# Side-chain substitutions in a nanobody against a thioesterase domain-containing protein

Our target was a thioesterase domain-containing protein, or possibly one domain of it: MRVAPYFIEEYVRWSDVDFAGIIFYGSYVRFFEIAETELFRACGLAYAQVFDRYDVFLPRKAVHSEFYSPARLDDRLRVATYVGRIGTTSLTLNFDVFRGTGQALTAAGWMVLVCVDRKQLRPRPLPAALIEALAPHTLSLEAARAQLGAALPAP

The starting nanobody, numbered sequentially along its chain, was: QVQLVESGGGLVQPGGSLRLSCAASGFTSKIIEMAWFRQAPGKEREGVSWLIINVGSTTYVDSVKDRFTISRHNANNTVYLQMNMLKPEDTAIYYCAANVEADDDVDYLGDYYWGQGTQVTVSS

The two are predicted to dock like this:
């Protein structure tokens, strides 16, 4: 089975930029949420189905982003998303962001989802079937970066 | 104190095979990923193969795909790299690396723990 990041494309919109025309850093969290949702959907895991099928919720524990170069109004962003870490009760989604057709990262980030029991809201182990469904897009950050040809800009 | 100890390196002729082992000990946190990296003389260290433990997902850099296989023994913290059809360009120091489940939910990128490396030399 070939594993790979899942891609979405988003244009930087008027509501995404500051007065200088550069993407506002908070906009990346919105792009990460979209990318996560579409990765889950591609795995047959639309959120309502996950909650109902496994009797769990997946609240966010942490979100992180780093910005390497600016994106501007009307830039096309390609967001690569993959499951980079799977713990007992949590998983980490990684997001690598590229502008246009280039391979230099313009931004990167991650989100931690914690699996909780739906009724008691206490951490519980990730369902094995959920982990299995995500497998096509589960690979380490280092492996994903190598496969993508991703390059961090020089400081 | 955590340790990753590589073994199985050596001198081999082109077309030959070697099996590297990496034994992990002293870890108090669950190991969730193990990987092999290599560094050839005068080059930067590069990733070779990655194993995500609880999924069983394996990934390879293109230059070793179909020649190298990463695997682990049942119920232990030992990972292997089976290297077949070795070429002179595979000559490098091979490093084992491990990543662990974070106790603190904030540190989810985690740095690799590294072994000391084992030399693999492929020459006529």
């Amino acid at each position: 089975m070939r594993v790979a990041p899942y891609f979405i494309e988003e244009y930087v919109r008027w509501s995404d930029v500051d007065f200088a025309g550069i993407i506002f850093y908070g906009s990346y969290v919105r792009f990460f949420e979209i990318a996560e949702t579409e990765l889950f959907r591609a795995c047959g895991l639309a959120y309502a189905q996950v909650f109902d099928r496994y009797d769990v919720f997946l609240p966010r524990k942490a979100v992180h982003s780093e910005f390497y170069s600016p994106a501007r109004l009307d830039d096309r962003l390609r967001v690569a998303t993959y499951v980079g870490r799977i713990g007992t009760t949590s998983l980490t989604l990684n997001f690598d962001v590229f502008r246009g057709t280039g391979q230099a990262l313009t931004a990167a980030g991650w989100m931690v989802l914690v699996c909780v029991d739906r009724k008691q809201l206490r951490p519980r182990p990730l369902p094995a079937a959920l982990i299995e469904a995500l497998a096509p897009h589960t690979l380490s950050l280092e492996a994903a970066r190598a496969q993508l040809g991703a390059a961090l800009p020089a400081p | 104190q955590v340790q990753l100890v590589e073994s199985g390196g050596g001198l081999v002729q082109p077309g030959g095979s070697l099996r590297l082992s990496c034994a992990a000990s002293g870890f108090t946190s669950k190991i969730i990923e193990m990987a092999w990296f290599r560094q050839a003389p005068g080059k930067e260290r590069e990733g070779v193969s990655w194993l995500i433990i609880n999924v069983g997902s394996t990934t390879y850099v293109d230059s070793v795909k179909d020649r190298f296989t990463i695997s682990r023994h049942n119920a232990n913290n030992t990972v292997y790299l089976q290297m077949n059809m070795l070429k002179p360009e595979d000559t490098a120091i091979y490093y084992c690396a491990a990543n662990v489940e974070a106790d603190d939910d904030v540190d989810y990128l985690g740095d690799y723990y590294w072994g000391q490396g084992t030399q693999v030399t492929v020459s006529s």

Every structure and binding outcome you will meet here was predicted by a computer model rather than measured.

## Step 1: V55G

Let's begin in the binder's CDR2, where V55 rested against the target's helical residues I131 and A135. V55G took that side chain away.

Predicted binding was essentially unchanged, and the starting design remained the parent, the best design so far. G55 only grazed target I131, and binder Y108 lost contact with target T92. Apparently the valine's contacts added little.

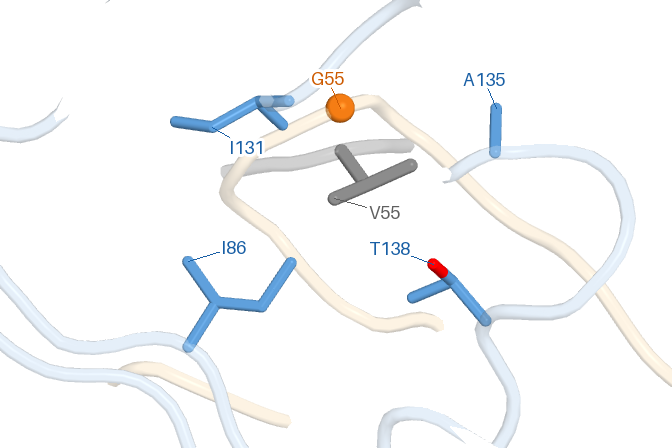
V55G with target I86, I131, A135 and T138, showing the old side chain in gray, the new residue in orange and the target in blue. Each close-up shows one of several predicted models, with close polar atoms joined by dashes; the text follows the consensus of the predictions, so the two can differ.

## Step 2: Y108D

Over in CDR3, binder Y108 lay against target T92 and W110, and its backbone hydrogen-bonded to target R85. Y108D exchanged the ring for a short, charged side chain.

This variant underperformed in silico and was dropped. It could not be placed on the target with confidence, so we can only infer that aspartate was a poor replacement for a broad ring beside a tryptophan.

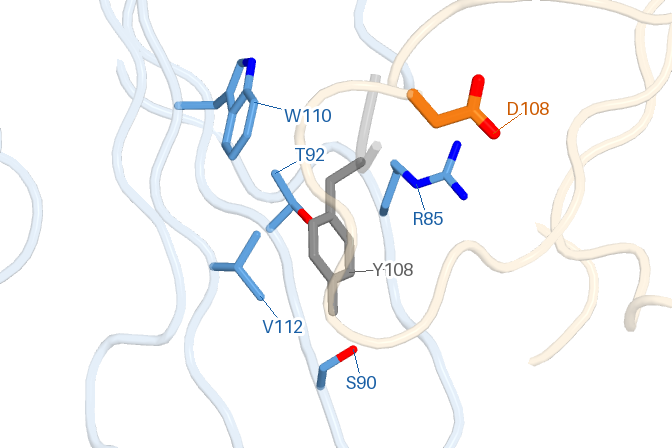
Y108D laid onto the parent's pose, with target R85, S90, T92, W110 and V112.

## Step 3: E33L

Now to CDR1, where binder E33 made a hydrogen bond to target S140. E33L put in a nonpolar side chain of similar size.

Predicted binding was sharply reduced, and the parent stayed. No reliable pose emerged. A leucine side chain cannot accept a hydrogen bond, so it probably left the serine without a partner.

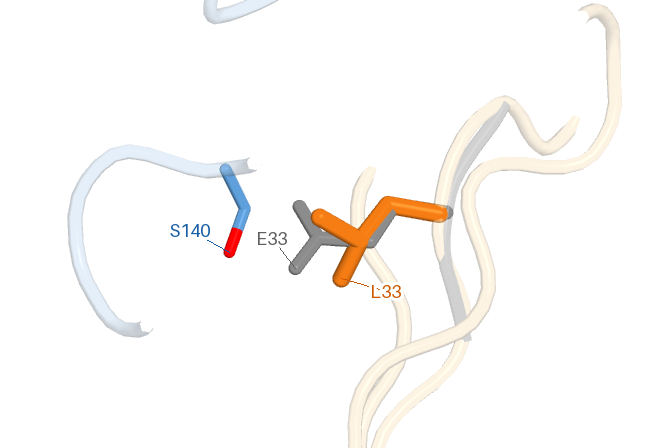
E33L superimposed on the parent's pose, beside target S140.

## Step 4: N54S

Back in CDR2, binder N54 touched target I86 and hydrogen-bonded to its backbone. N54S kept the position polar but shortened it.

The result was roughly a tie in silico, so serine was not kept. S54 merely brushed target I86 and I131, while binder Y108 traded target T92 for A62. The asparagine's hydrogen bond seemed dispensable.

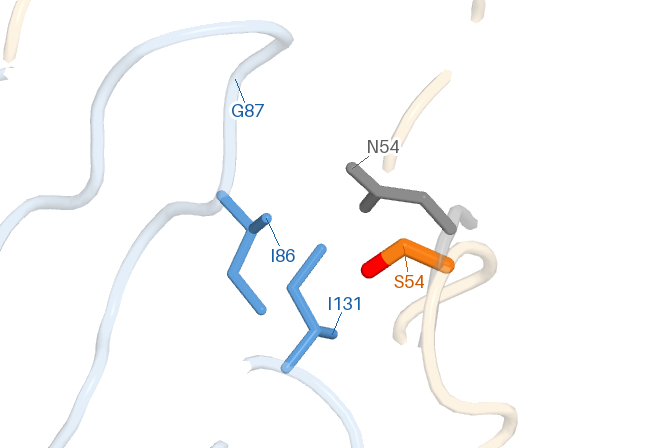
N54S with target I86, G87 and I131.

## Step 5: N54V

Stay with that asparagine and its bond to the backbone of target I86. N54V replaced it with a branched hydrocarbon.

Predicted binding was improved, giving us a new parent. V54 nestled against target I86 and I131, although binder Y108 lost its contact with target T92. Between isoleucines, burying a nonpolar group was probably worth more than a hydrogen bond that water could also supply.

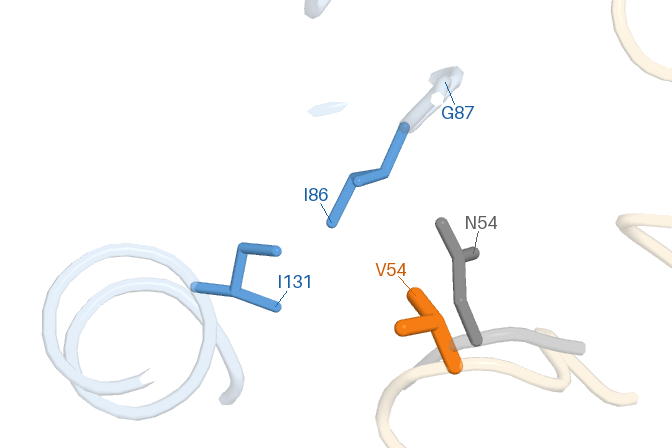
N54V with target I86, G87 and I131.

## Step 6: L109E and G110P

In CDR3, binder L109 contacted target W110 and made a backbone hydrogen bond to target R85, which binder G110 only skimmed. L109E added a charge, and G110P restricted the backbone.

Together they outperformed the parent in silico, and both were carried forward. P110 met target L141, E109 found no stable partner, and binder Y108 lost a contact with target V112. Proline may have stiffened the loop while adding a nonpolar contact, but we cannot divide the credit.

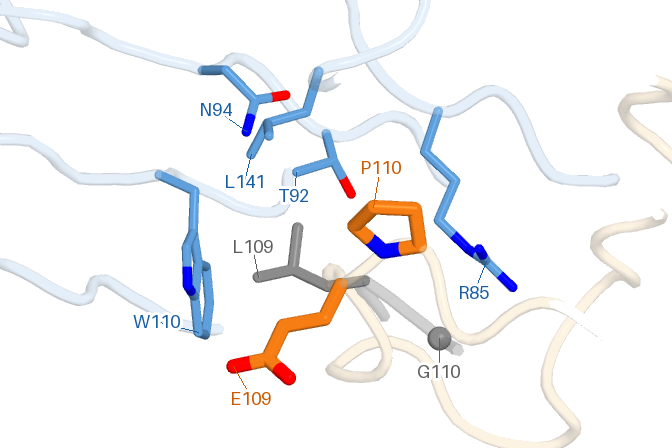
L109E and G110P with target R85, T92, N94, W110 and L141.

## Step 7: V55G and S57T

In this parent's CDR2, V55 touched target I131, A135 and T138, and S57 hydrogen-bonded to the backbone of target T138. V55G returned, now accompanied by S57T.

The pair was expected to enhance affinity and joined the parent. G55 again grazed target I131, T57 reached target V3, and binder K30 gained a hydrogen bond to target T88. Threonine's extra methyl group is a tempting explanation, since V55G alone had been neutral. That was in a different parent, though, so either substitution could have contributed.

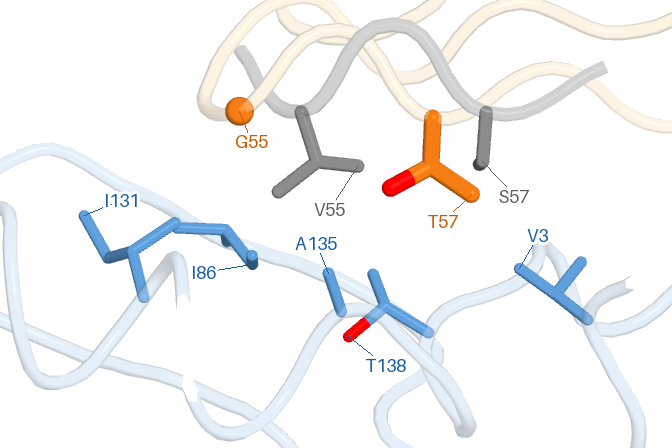
V55G and S57T with target V3, I86, I131, A135 and T138.

## Step 8: Y108P

Binder Y108 still leaned on target W110. Y108P put another proline into CDR3.

Predicted binding was reduced, so tyrosine stayed. P108 still touched target W110, but the pose moved. Binder E33 gained a bond to the backbone of target S140, and binder W50 and I52 reached target A146 and V3, respectively. Meanwhile, binder K30, I52 and V54 lost their respective contacts with target T88, T138 and I86. Proline perhaps reshaped the loop, with consequences across the interface.

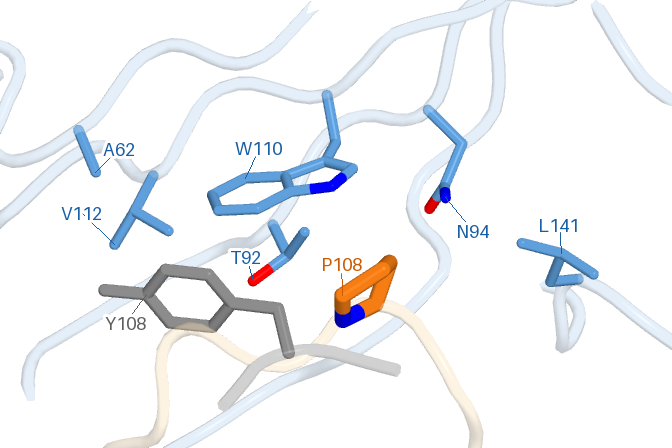
Y108P with target A62, T92, N94, W110, V112 and L141.

## Step 9: E33R

Return now to binder E33 and its hydrogen bond to target S140. E33R lengthened the side chain and reversed its charge.

The variant fell far below the parent in silico and was discarded. It had no trustworthy pose. Arginine donates hydrogen bonds where glutamate accepts them, and its charge may also have been unwelcome near target R85.

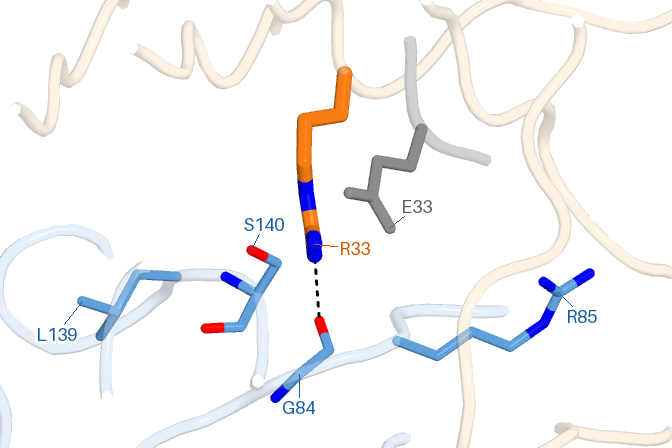
E33R with target G84, R85, L139 and S140.

## Step 10: I32M

Next door, binder I32 made only glancing contact with target R85 and I86. I32M offered a longer, unbranched side chain.

This substitution was expected to reduce affinity and was left behind. M32 did settle against target R85, but binder E101 lost its contact with target G87 and its hydrogen bonds to target T88. Notice the trade: a local gain apparently cost more valuable interactions in CDR3.

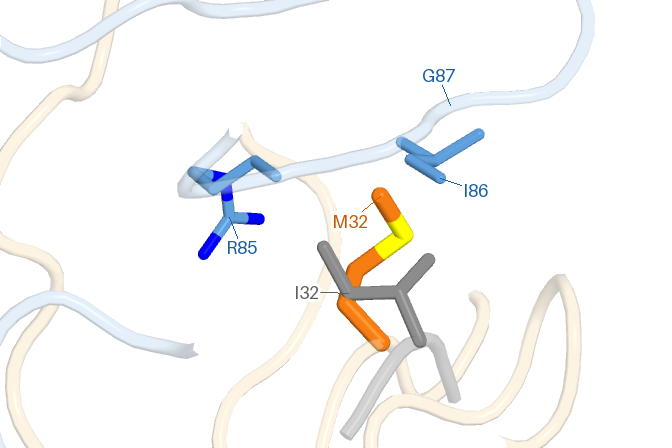
I32M with target R85, I86 and G87.

## Step 11: V54A

In CDR2, binder V54 sat against target I86 and I131. V54A trimmed it to a methyl group.

Predicted binding was improved, and alanine entered the parent. A54 touched the same isoleucines, so the contacts alone do not explain the gain. Possibly the smaller group fitted more comfortably while staying nonpolar, as serine had not.

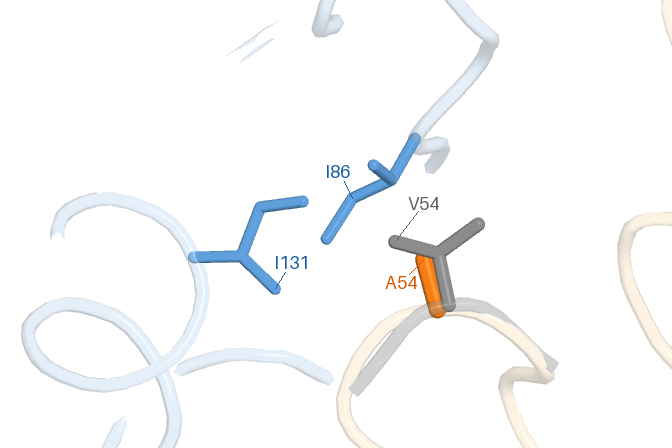
V54A with target I86 and I131.

## Step 12: T59R and E101T

Binder T59, in CDR2, rested on target V3 and L139. Binder E101, in CDR3, touched target G87 and hydrogen-bonded to the backbone and side chain of target T88. T59R and E101T changed both sites at once.

Predicted binding dropped steeply, and neither was kept. With no dependable pose, the cause remained open. Arginine may have crowded a nonpolar patch, threonine may have been too short to reach target T88, or both.

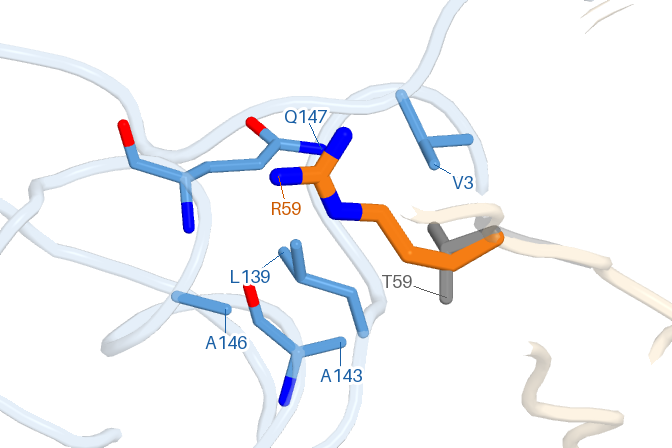
T59R laid onto the parent's pose, with target V3, L139, A143, A146 and Q147.

## Step 13: E33I

Binder E33 still held its hydrogen bond to target S140. E33I introduced a branched, nonpolar residue there.

It underperformed by a wide margin in silico, and glutamate remained. As with leucine and arginine, no convincing pose appeared. What these replacements shared was a side chain unable to accept a hydrogen bond, and that was the likely problem.

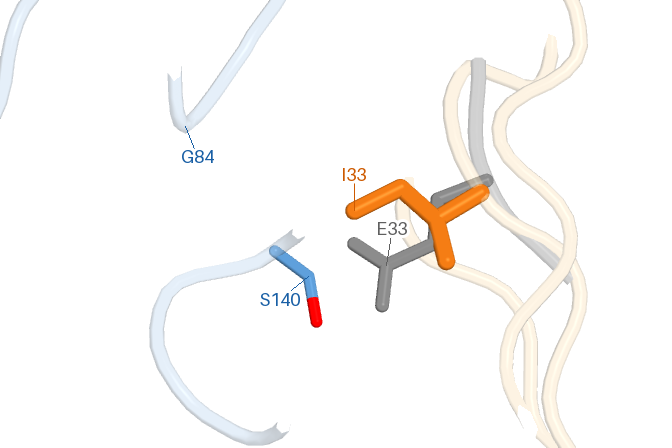
E33I superimposed on the parent's pose, with target G84 and S140.

## Step 14: I32V and I52D

By now binder I32 leaned on target R85, while binder I52, in CDR2, lay along target T138, L139 and S140. I32V shortened the first, and I52D made the second acidic.

The pair was expected to reduce affinity greatly, so the parent stood. The variant's placement was uncertain. Burying a charge against that target loop could have been costly, but neither substitution was tried alone.

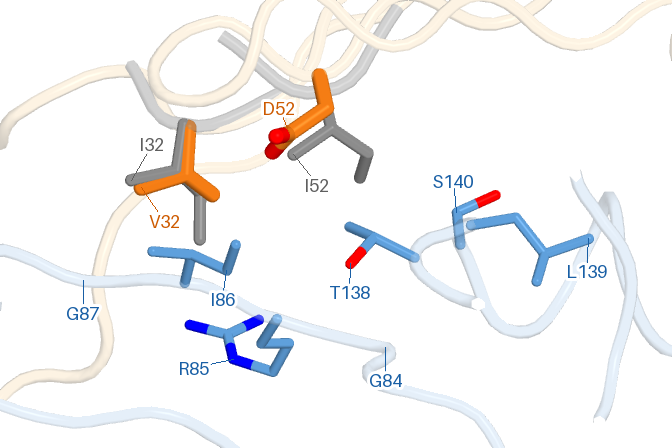
I32V and I52D laid onto the parent's pose, with target G84 to G87 and T138 to S140.

## Step 15: T57A and P110G

Binder T57 touched target V3 and A135 and hydrogen-bonded to the backbone of target T138, while binder P110 met target L141. T57A and P110G made both residues smaller.

Predicted binding was much reduced, and both were rejected. A57 touched target T138 without the hydrogen bond, and G110 had no lasting contact. Lost packing, the missing hydroxyl and a looser CDR3 could all have contributed.

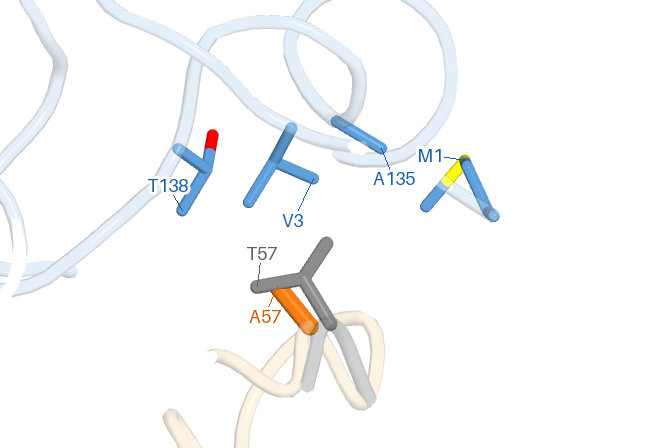
T57A with target M1, V3, A135 and T138.

## The design with N54A, V55G, S57T, L109E and G110P

So the best design was the parent from step 11. It far outperformed the start in silico, and its interface was predicted with confidence.

Its sequence was: QVQLVESGGGLVQPGGSLRLSCAASGFTSKIIEMAWFRQAPGKEREGVSWLIIAGGTTTYVDSVKDRFTISRHNANNTVYLQMNMLKPEDTAIYYCAANVEADDDVDYEPDYYWGQGTQVTVSS

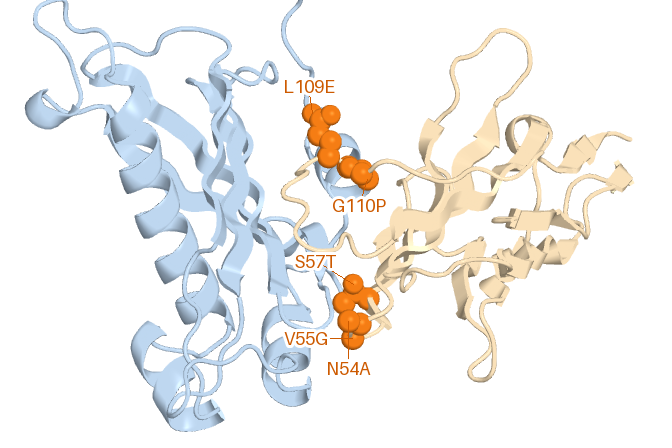
The whole final complex, with the target in pale blue, the binder in pale orange and side chains that differ from the start as orange spheres.

What, then, did this target want from a binder? The predictions most consistently favored glutamate at binder position 33, hydrogen-bonded to target S140. Further polar contacts ran from binder K30 and E101 to target T88, and from the backbone of binder V100 to target R85, although none was tested in isolation.

In CDR2, the predictions favored a small nonpolar residue at 54, facing target I86 and I131, with alanine the best of those tried. Position 55 needed no side chain. The favored design also had threonine at 57, offering both a methyl and a hydroxyl, while binder I52 and T59 covered the target's loop around L139.

In CDR3, the predictions favored an aromatic ring at 108 against target W110, and designs with proline at 110 beside target L141. Don't assume its companion E109 helped, because it ended up near the like charge of target E66.

Finally, the predictions argued against nonpolar or positive residues at binder position 33, aspartate or proline at 108, and methionine at 32. On the weaker evidence of paired substitutions, they also discouraged aspartate at 52, arginine at 59, and shrinking the side chains at 57, 101 or 110.